# Reading the interface of a minibinder for a HEPN domain

The target is a HEPN domain-containing protein from Oscillospiraceae, and the sequence here may be just one domain of it. Its site spans several helices and a neighbouring loop, mixing charged side chains with aromatic and aliphatic ones.

Target sequence: MGDSLRYKDWFEKAAHDLRGAEILMEHDGGNDLVAFHCQQAMEKMLKGWLLKTTGELLDGHSLVFLCRKATAAGAPLKGNLRDCAYVNQFYIETRYPSDSYMPVSEGEARDCMDAARKLMELLA

The starting design, a 64-residue minibinder: MKTRLERAREEIARYLASGELPALRIARDGEPVIQYFDGMSREYFEEQLEVFLDGLEAVRKEDQ

A model of the two together, with the target as the first chain:
């Protein structure tokens, strides 16, 4: 496996996204951006975990897809597919003008943060 | 009893039959939230719909 330690880089980038989400939440930096960075943290963590465990770096942005693959490979993610489905729906919020999407509430941003923190701890 | 997915499909169909595009969200507990949203873009709705339905299917599988 040519890049067997590259998974650590993915874990580091996931932690950067989570820290960014935390700072944005603390400083009222935009609930949509908080949710987006939570999605990015979870995506990178799942990709890094899969690279570490299976030797393959998977493509795609779907947390549901990545969570299913990680679960099939033995990850302890029971109950987290629901969290992945929840957070997955927010990554497109930053791709559309405000007049074409529903605002992300503070409660939703907090739920995304909780989900991201939980998944990062489970896969650490 | 109807599943979350079946209820959601029926409610979305009612909006579409009236010519409206609803806002779609899955709550953290997996419950679908479908409500009126003024000015919903077709492009956004179609992308969100795909994510919404895939997410509800994932919730259904985890509940089994």
């Amino acid at each position: 496996m040519g890049d067997s330690l590259r998974y650590k880089d993915w874990f580091e980038k996931a932690a950067h996204d989570l820290r960014g989400a935390e700072i944005l939440m603390e400083h009222d930096g935009g609930n949509d951006l908080v949710a987006f960075h939570c999605q990015q943290a979870m995506e990178k963590m799942l990709k890094g975990w899969l690279l570490k465990t299976t030797g393959e770096l998977l493509d795609g942005h779907s947390l549901v897809f990545l969570c299913r693959k990680a679960t099939a490979a033995g990850a302890p993610l029971k109950g987290n597919l629901r969290d992945c489905a929840y957070v997955n729906q927010f990554y497109i919020e930053t791709r559309y003008p405000s007049d074409s999407y529903m605002p992300v509430s503070e409660g939703e941003a907090r739920d995304c943060m909780d989900a991201a923190r939980k998944l990062m701890e489970l896969l650490a | 009893m109807k599943t979350r997915l079946e209820r959601a499909r029926e409610e979305i169909a009612r909006y579409l039959a009236s010519g409206e595009l609803p806002a779609l969200r899955i709550a953290r507990d997996g419950e679908p939230v479908i409500q009126y949203f003024d000015g919903m873009s077709r492009e956004y709705f179609e992308e969100q719909l795909e994510v919404f339905l895939d997410g509800l299917e994932a919730v259904r599988k985890e509940d089994q």

Every structure, gain, loss and tie below is computed rather than measured. Each round makes substitutions in the best binder so far, called the reference, and is judged against it.

## The first strand and its neighbours

Is predicted binding impaired by p.Ile26Gln, p.Arg28Asn and p.Gly55Trp together? Yes, severely, and no reliable bound structure emerges. In the reference, the binder's loop residue Arg28 forms salt bridges with target Asp83 and Asp111, which neutral asparagine cannot do. Binder Ile26, on the first strand, makes a backbone hydrogen bond to target Gln89, while binder Gly55, on the second helix, grazes target Ala85. Lost charge or crowding by tryptophan could be responsible, but the round cannot separate them.

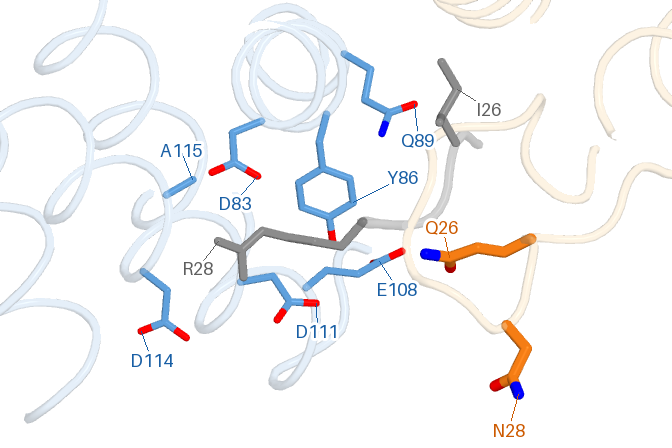
Binder p.Arg28Asn and p.Ile26Gln are overlaid on the reference pose near target Asp83, Gln89 and Asp111, with old side chains gray, new ones orange and target residues blue. Dashes in these pictures mark polar contacts in a single prediction; only those that persist from model to model count as bonds in the text.

Relative to the reference, would p.Ile26Arg, p.Asp54Tyr and p.Glu57Phe be expected to raise or lower binding? Lower it, most likely, and by a lot. The variant cannot be placed with confidence, so we have only the old contacts to go on. Binder Asp54 and Glu57, on the second helix, lie at the fringe of target Arg68, and aromatic replacements may trade a mild attraction for awkward bulk. The new arginine also puts a charge on the strand beside target Gln89.

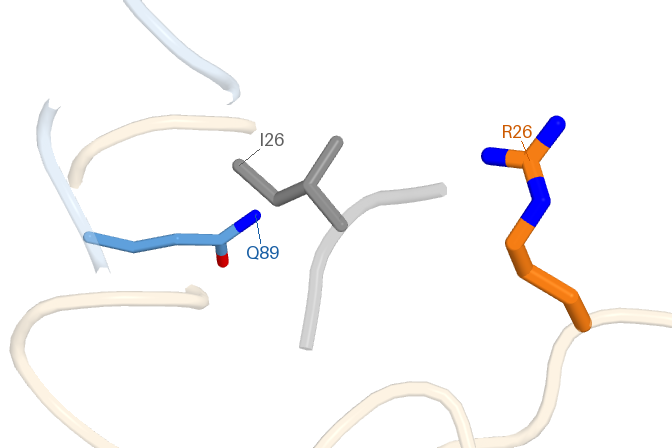
Binder p.Ile26Arg is overlaid on the reference pose beside target Gln89.

Weaker or stronger: the binder with p.Arg25Glu, p.Arg28Ile and p.Glu47Leu? Much weaker in the prediction, again without a trustworthy pose. Each original side chain meets an opposite charge: binder Arg25 pairs with target Glu93 and Glu108, binder Arg28 with target Asp83 and Asp111, and binder Glu47, on the second helix, with target Arg95. Reversing the first charge and removing the others plausibly ruins this match. The starting design remains the reference.

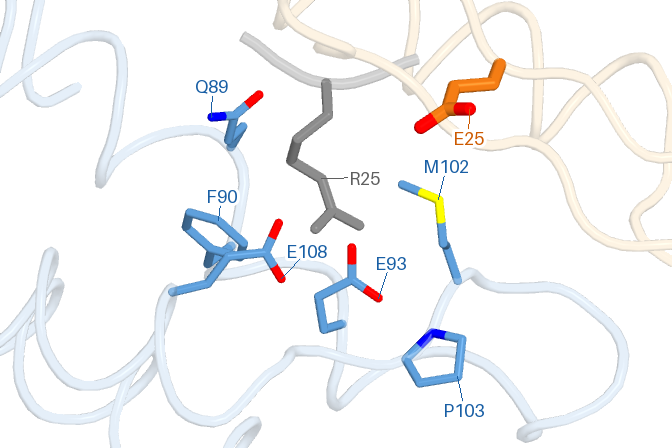
Binder p.Arg25Glu is overlaid on the reference pose among target Phe90, Glu93, Met102 and Glu108.

## Across the helices, strand and loops

Does p.Glu62Tyr impair modelled binding? No, it's preserved. Near the end of the second helix, binder Glu62 hydrogen-bonds to the target backbone from Gly79 to Arg82. Tyrosine gives up those bonds but still rests against target Leu81, and binder Asp29 loses its backbone bond to target Arg82. These bonds apparently bring little net benefit. As with every tie, the reference stays.

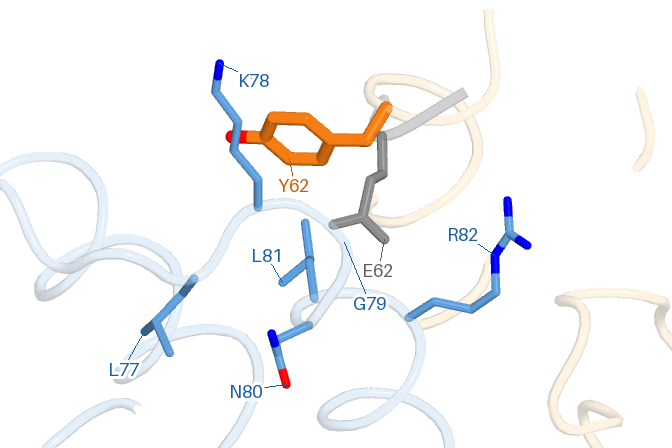
Binder p.Glu62Tyr appears beside target Gly79, Asn80, Leu81 and Arg82.

Should we expect p.Phe37Ile, p.Tyr44Trp and p.Val59Glu to raise or lower binding? Neither; they would likely leave it unchanged. At binder loop position 37, isoleucine keeps contact with target Tyr101 but lets go of Met102, which binder Gln35 now meets. On the second helix, binder Trp44 still lies against target Ile92, Tyr96 and Tyr101, suggesting that one aromatic can stand in for another. Binder Glu59 only brushes target Arg82, where valine had packed, and forms no salt bridge.

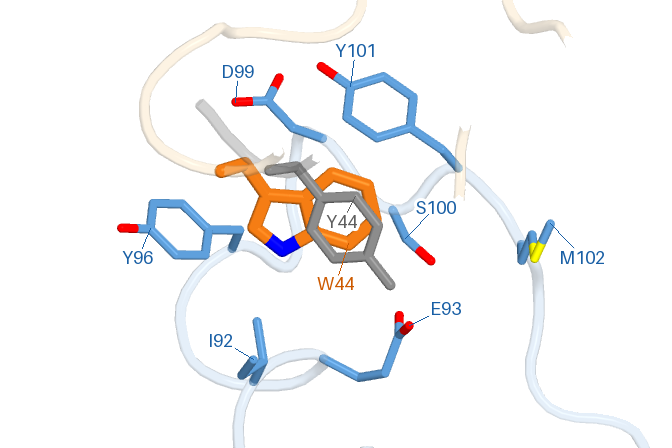
Binder p.Tyr44Trp is shown among target Ile92, Glu93, Tyr96 and Tyr101.

Weaker or stronger: the binder with p.Ala27Phe? Far weaker, by prediction, with no dependable bound arrangement. Binder Ala27 sits on the first strand and hardly reaches target Tyr86. Light contact need not mean spare room: a phenyl ring here probably pushes the strand off the target or disturbs the binder's own fold. The reference keeps alanine.

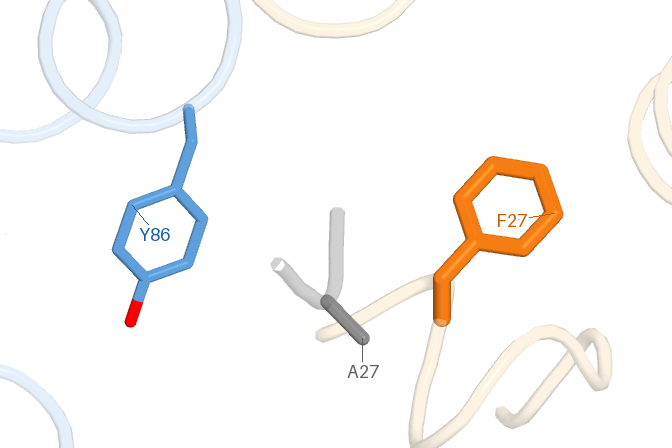
Binder p.Ala27Phe is overlaid on the reference pose next to target Tyr86.

Is computed binding impaired by p.Arg14Glu? No, it's about the same, and the reference stands. Binder position 14 lies on the first helix, where neither side chain keeps contact with the target, which probably explains why reversing the charge is tolerated. Elsewhere, binder Phe37 gains contact with target Ser100 and binder Glu43 with target Tyr96, to no evident advantage.

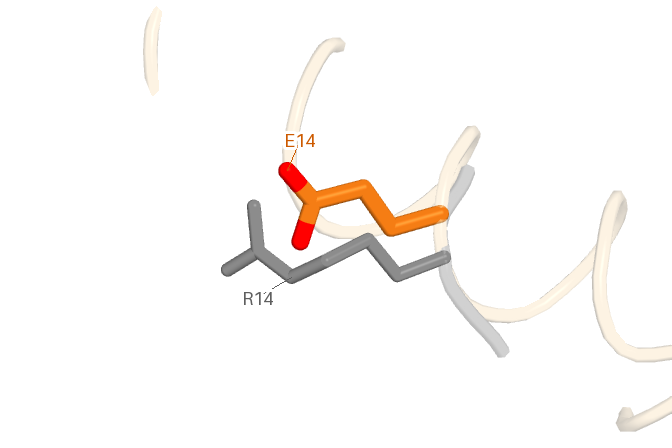
Binder p.Arg14Glu is shown with no target residue close enough to draw.

## Around target Arg68, Leu81 and Arg82

Relative to the reference, would p.Ala27Ser with p.Ala58Met be expected to raise or lower binding? Raise it, most likely. Binder Ala58, on the second helix, touches target Val64 and Leu81, and the longer, flexible methionine reaches target Ala85 as well. Binder Ser27 merely skims target Tyr86, as alanine does. Fuller coverage of a hydrophobic patch is a reasonable explanation, though neither substitution is tested alone. Both enter the new reference.

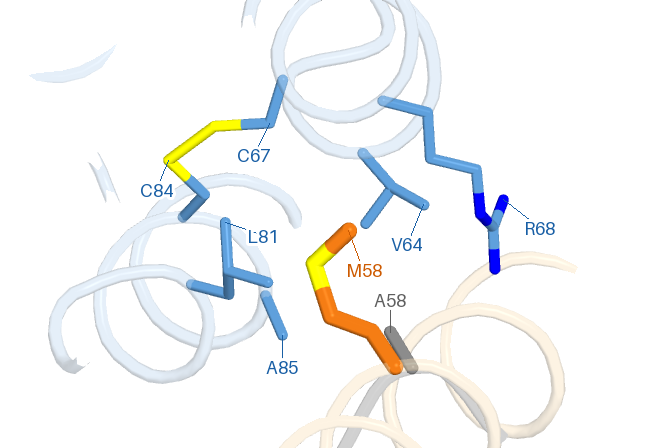
Binder p.Ala58Met is shown among target Val64, Cys67, Leu81 and Ala85.

Weaker or stronger: this binder with p.Asp29Glu? Neither, as modelled, so aspartate stays. Both residues make a backbone hydrogen bond from this binder loop to target Arg82. Lengthening the side chain while keeping its charge seems to offer nothing new.

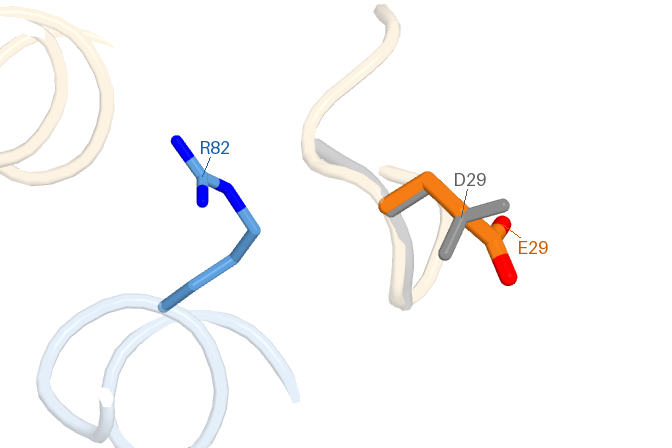
Binder p.Asp29Glu appears beside target Arg82.

Is binding predicted to suffer from p.Glu57Lys? No, it's preserved, and the reference is unchanged. We might expect repulsion from target Arg68, but both glutamate and lysine at this binder helix position scarcely reach it. The position is probably too peripheral for its charge to matter much.

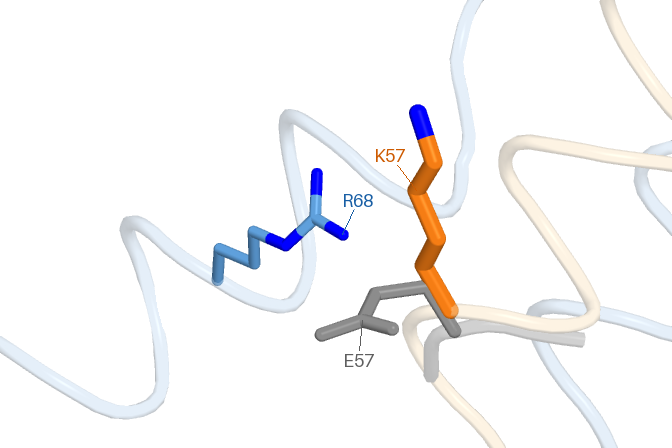
Binder p.Glu57Lys appears near target Arg68.

Would p.Glu62Ala be expected to raise or lower binding? Raise it, most likely, and it joins the reference. Binder Glu62 by now has a salt bridge to target Arg82 as well as its bonds to the target backbone. Alanine surrenders all of these and simply nestles against target Leu81 and Arg82. The contacts alone don't explain the gain. Perhaps stripping water from a glutamate and holding it still costs more than its bonds repay.

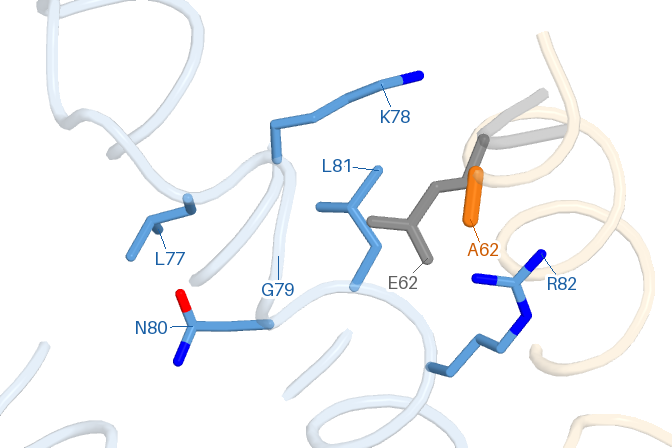
Binder p.Glu62Ala is shown beside target Gly79, Leu81 and Arg82.

## The target's tyrosine-rich loop and the wider interface

Weaker or stronger: the binder with p.Tyr44Trp and p.Gly55Trp? Much weaker, the prediction says, and its placement is too uncertain to read. Binder Tyr44 hydrogen-bonds to target Glu93 in this reference, while binder Gly55 lies just within reach of target Val64 and Ala85. Tryptophan at 44 is tolerated in an earlier combination, whereas both variants with tryptophan at 55 fare badly. Suspicion therefore falls on crowding at 55, without proof, and neither substitution is kept.

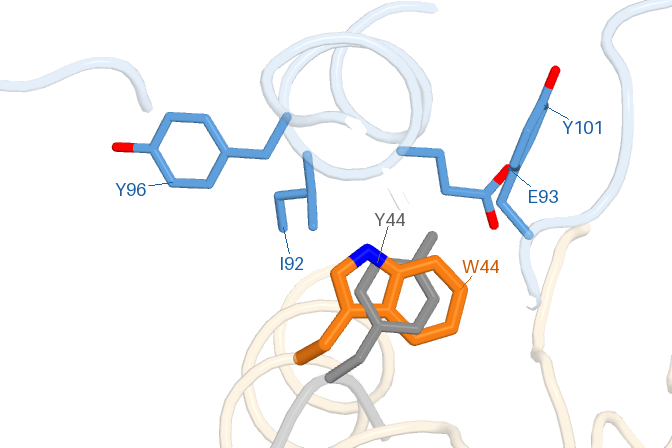
Binder p.Tyr44Trp is drawn with target Ile92, Glu93, Tyr96 and Tyr101.

Is modelled binding impaired by p.Leu24Val, p.Ile26Thr and p.Met40Leu? Yes, greatly, so the reference holds. Locally little changes: binder Val24 still skims target Met102, and binder Leu40, in a loop, just reaches target Ser100. Binder Thr26 keeps the backbone bond to target Gln89 but loses isoleucine's packing there. Farther off, target Glu93 loses its salt bridge with binder Arg25 and its hydrogen bond with binder Tyr44. The replaced side chains may help hold their neighbours in position.

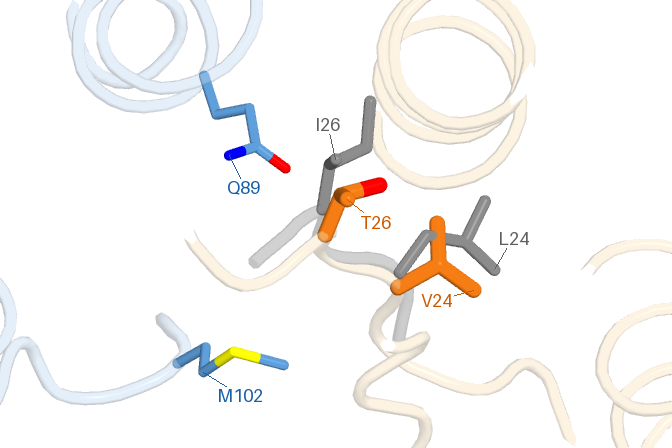
Binder p.Ile26Thr and p.Leu24Val appear with target Gln89 and Met102.

Should p.Phe37Ile with p.Ala62Trp raise or lower predicted binding? Lower it, most likely, and sharply; neither is retained. Binder Ile37 holds on to target Tyr101 but loses Ser100. Binder Trp62 meets target Leu81 and Arg82 just as alanine does, yet binder Met58 shifts from target Cys67 to Cys84, and binder Arg25 loses its bond to the backbone of target Met102. Since Ile37 is tolerated in another combination, the large indole may be nudging the helix. Tyrosine ties with glutamate at 62, however, so bulk there is not always costly.

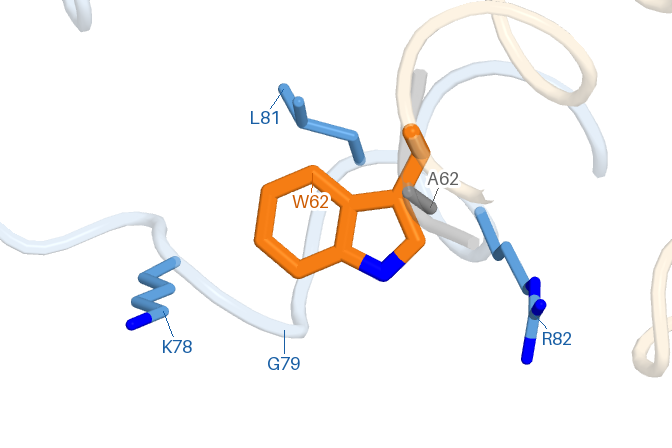
Binder p.Ala62Trp is shown beside target Lys78, Gly79, Leu81 and Arg82.

Weaker or stronger: the binder with p.Ser27Ala, p.Phe37Ala and p.Lys61Ala? Stronger, as computed, and all three pass into the reference. Binder Ala37 loses target Ser100 but still touches Tyr101, to which binder Gly39 gains a backbone hydrogen bond. Removing the ring may let the two loops settle together. Binder positions 27 and 61 keep only faint contact with target Tyr86 and Leu81, respectively, but the credit belongs to the set.

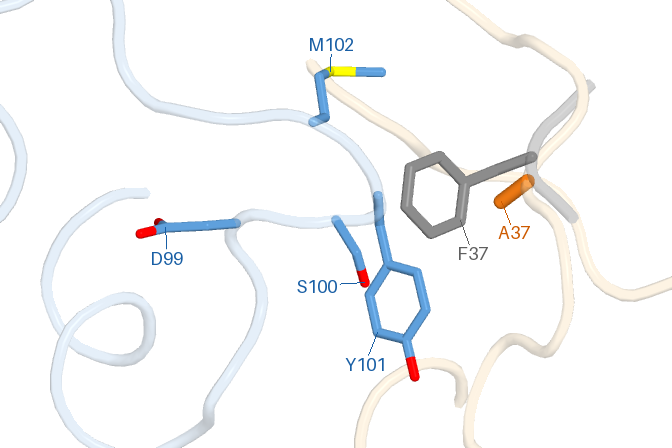
Binder p.Phe37Ala is shown beside target Asp99, Ser100, Tyr101 and Met102.

Is predicted binding impaired by p.Tyr44Arg? No, it's preserved. Binder Arg44 replaces tyrosine's hydrogen bond to target Glu93 with a salt bridge and lies against target Tyr96 and Asp99, giving up Ile92, Ser98 and Tyr101. Better charge pairing seems to offset lost aromatic packing, and tyrosine stays.

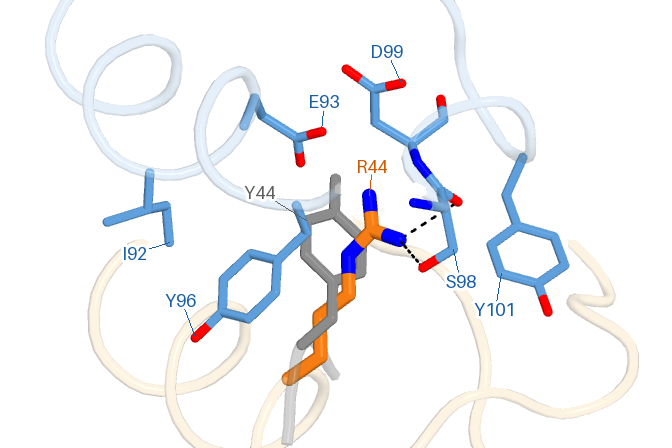
Binder p.Tyr44Arg appears among target Glu93, Tyr96, Asp99 and Tyr101.

## The whole interface

The best design carries p.Phe37Ala, p.Ala58Met, p.Lys61Ala and p.Glu62Ala, with position 27 back to its original alanine. It is predicted to bind far better than the start, through a confidently modelled interface.

Its sequence: MKTRLERAREEIARYLASGELPALRIARDGEPVIQYADGMSREYFEEQLEVFLDGLEMVRAADQ

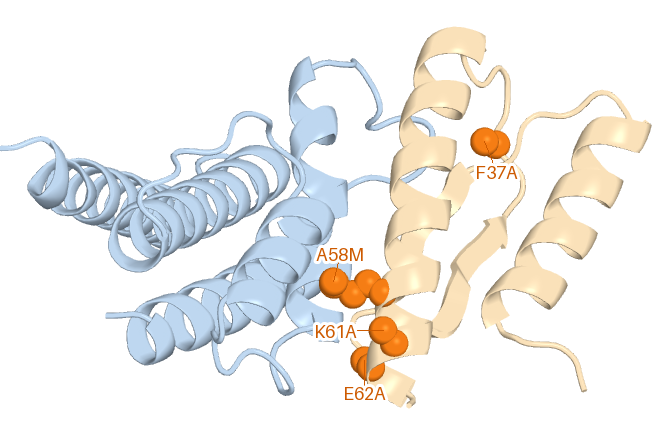
The final complex shows the target in pale blue and the binder in pale orange, with side chains that differ from the start as orange spheres.

What does this target want from a binder? The predictions favor positive side chains facing its acidic patches: binder Arg25 at target Glu93 and Glu108, and binder Arg28 at target Asp83, Asp111 and Asp114. Between them, they favor binder Ile26 against target Gln89 and a small residue at 27. Along the second helix, they favor a long hydrophobic side chain at 58 for target Val64, Cys67, Leu81 and Ala85, alanine at 62, and an aromatic or arginine at 44 beside target Tyr96. A small residue at binder position 37 suits the loop facing target Tyr101, at least in combination.

The predictions argue most directly against a bulky ring at binder position 27. On the less certain evidence of combined substitutions, they also disfavor tryptophan at 55 or 62, polar replacements at 26, and loss of the positive charges at 25 and 28.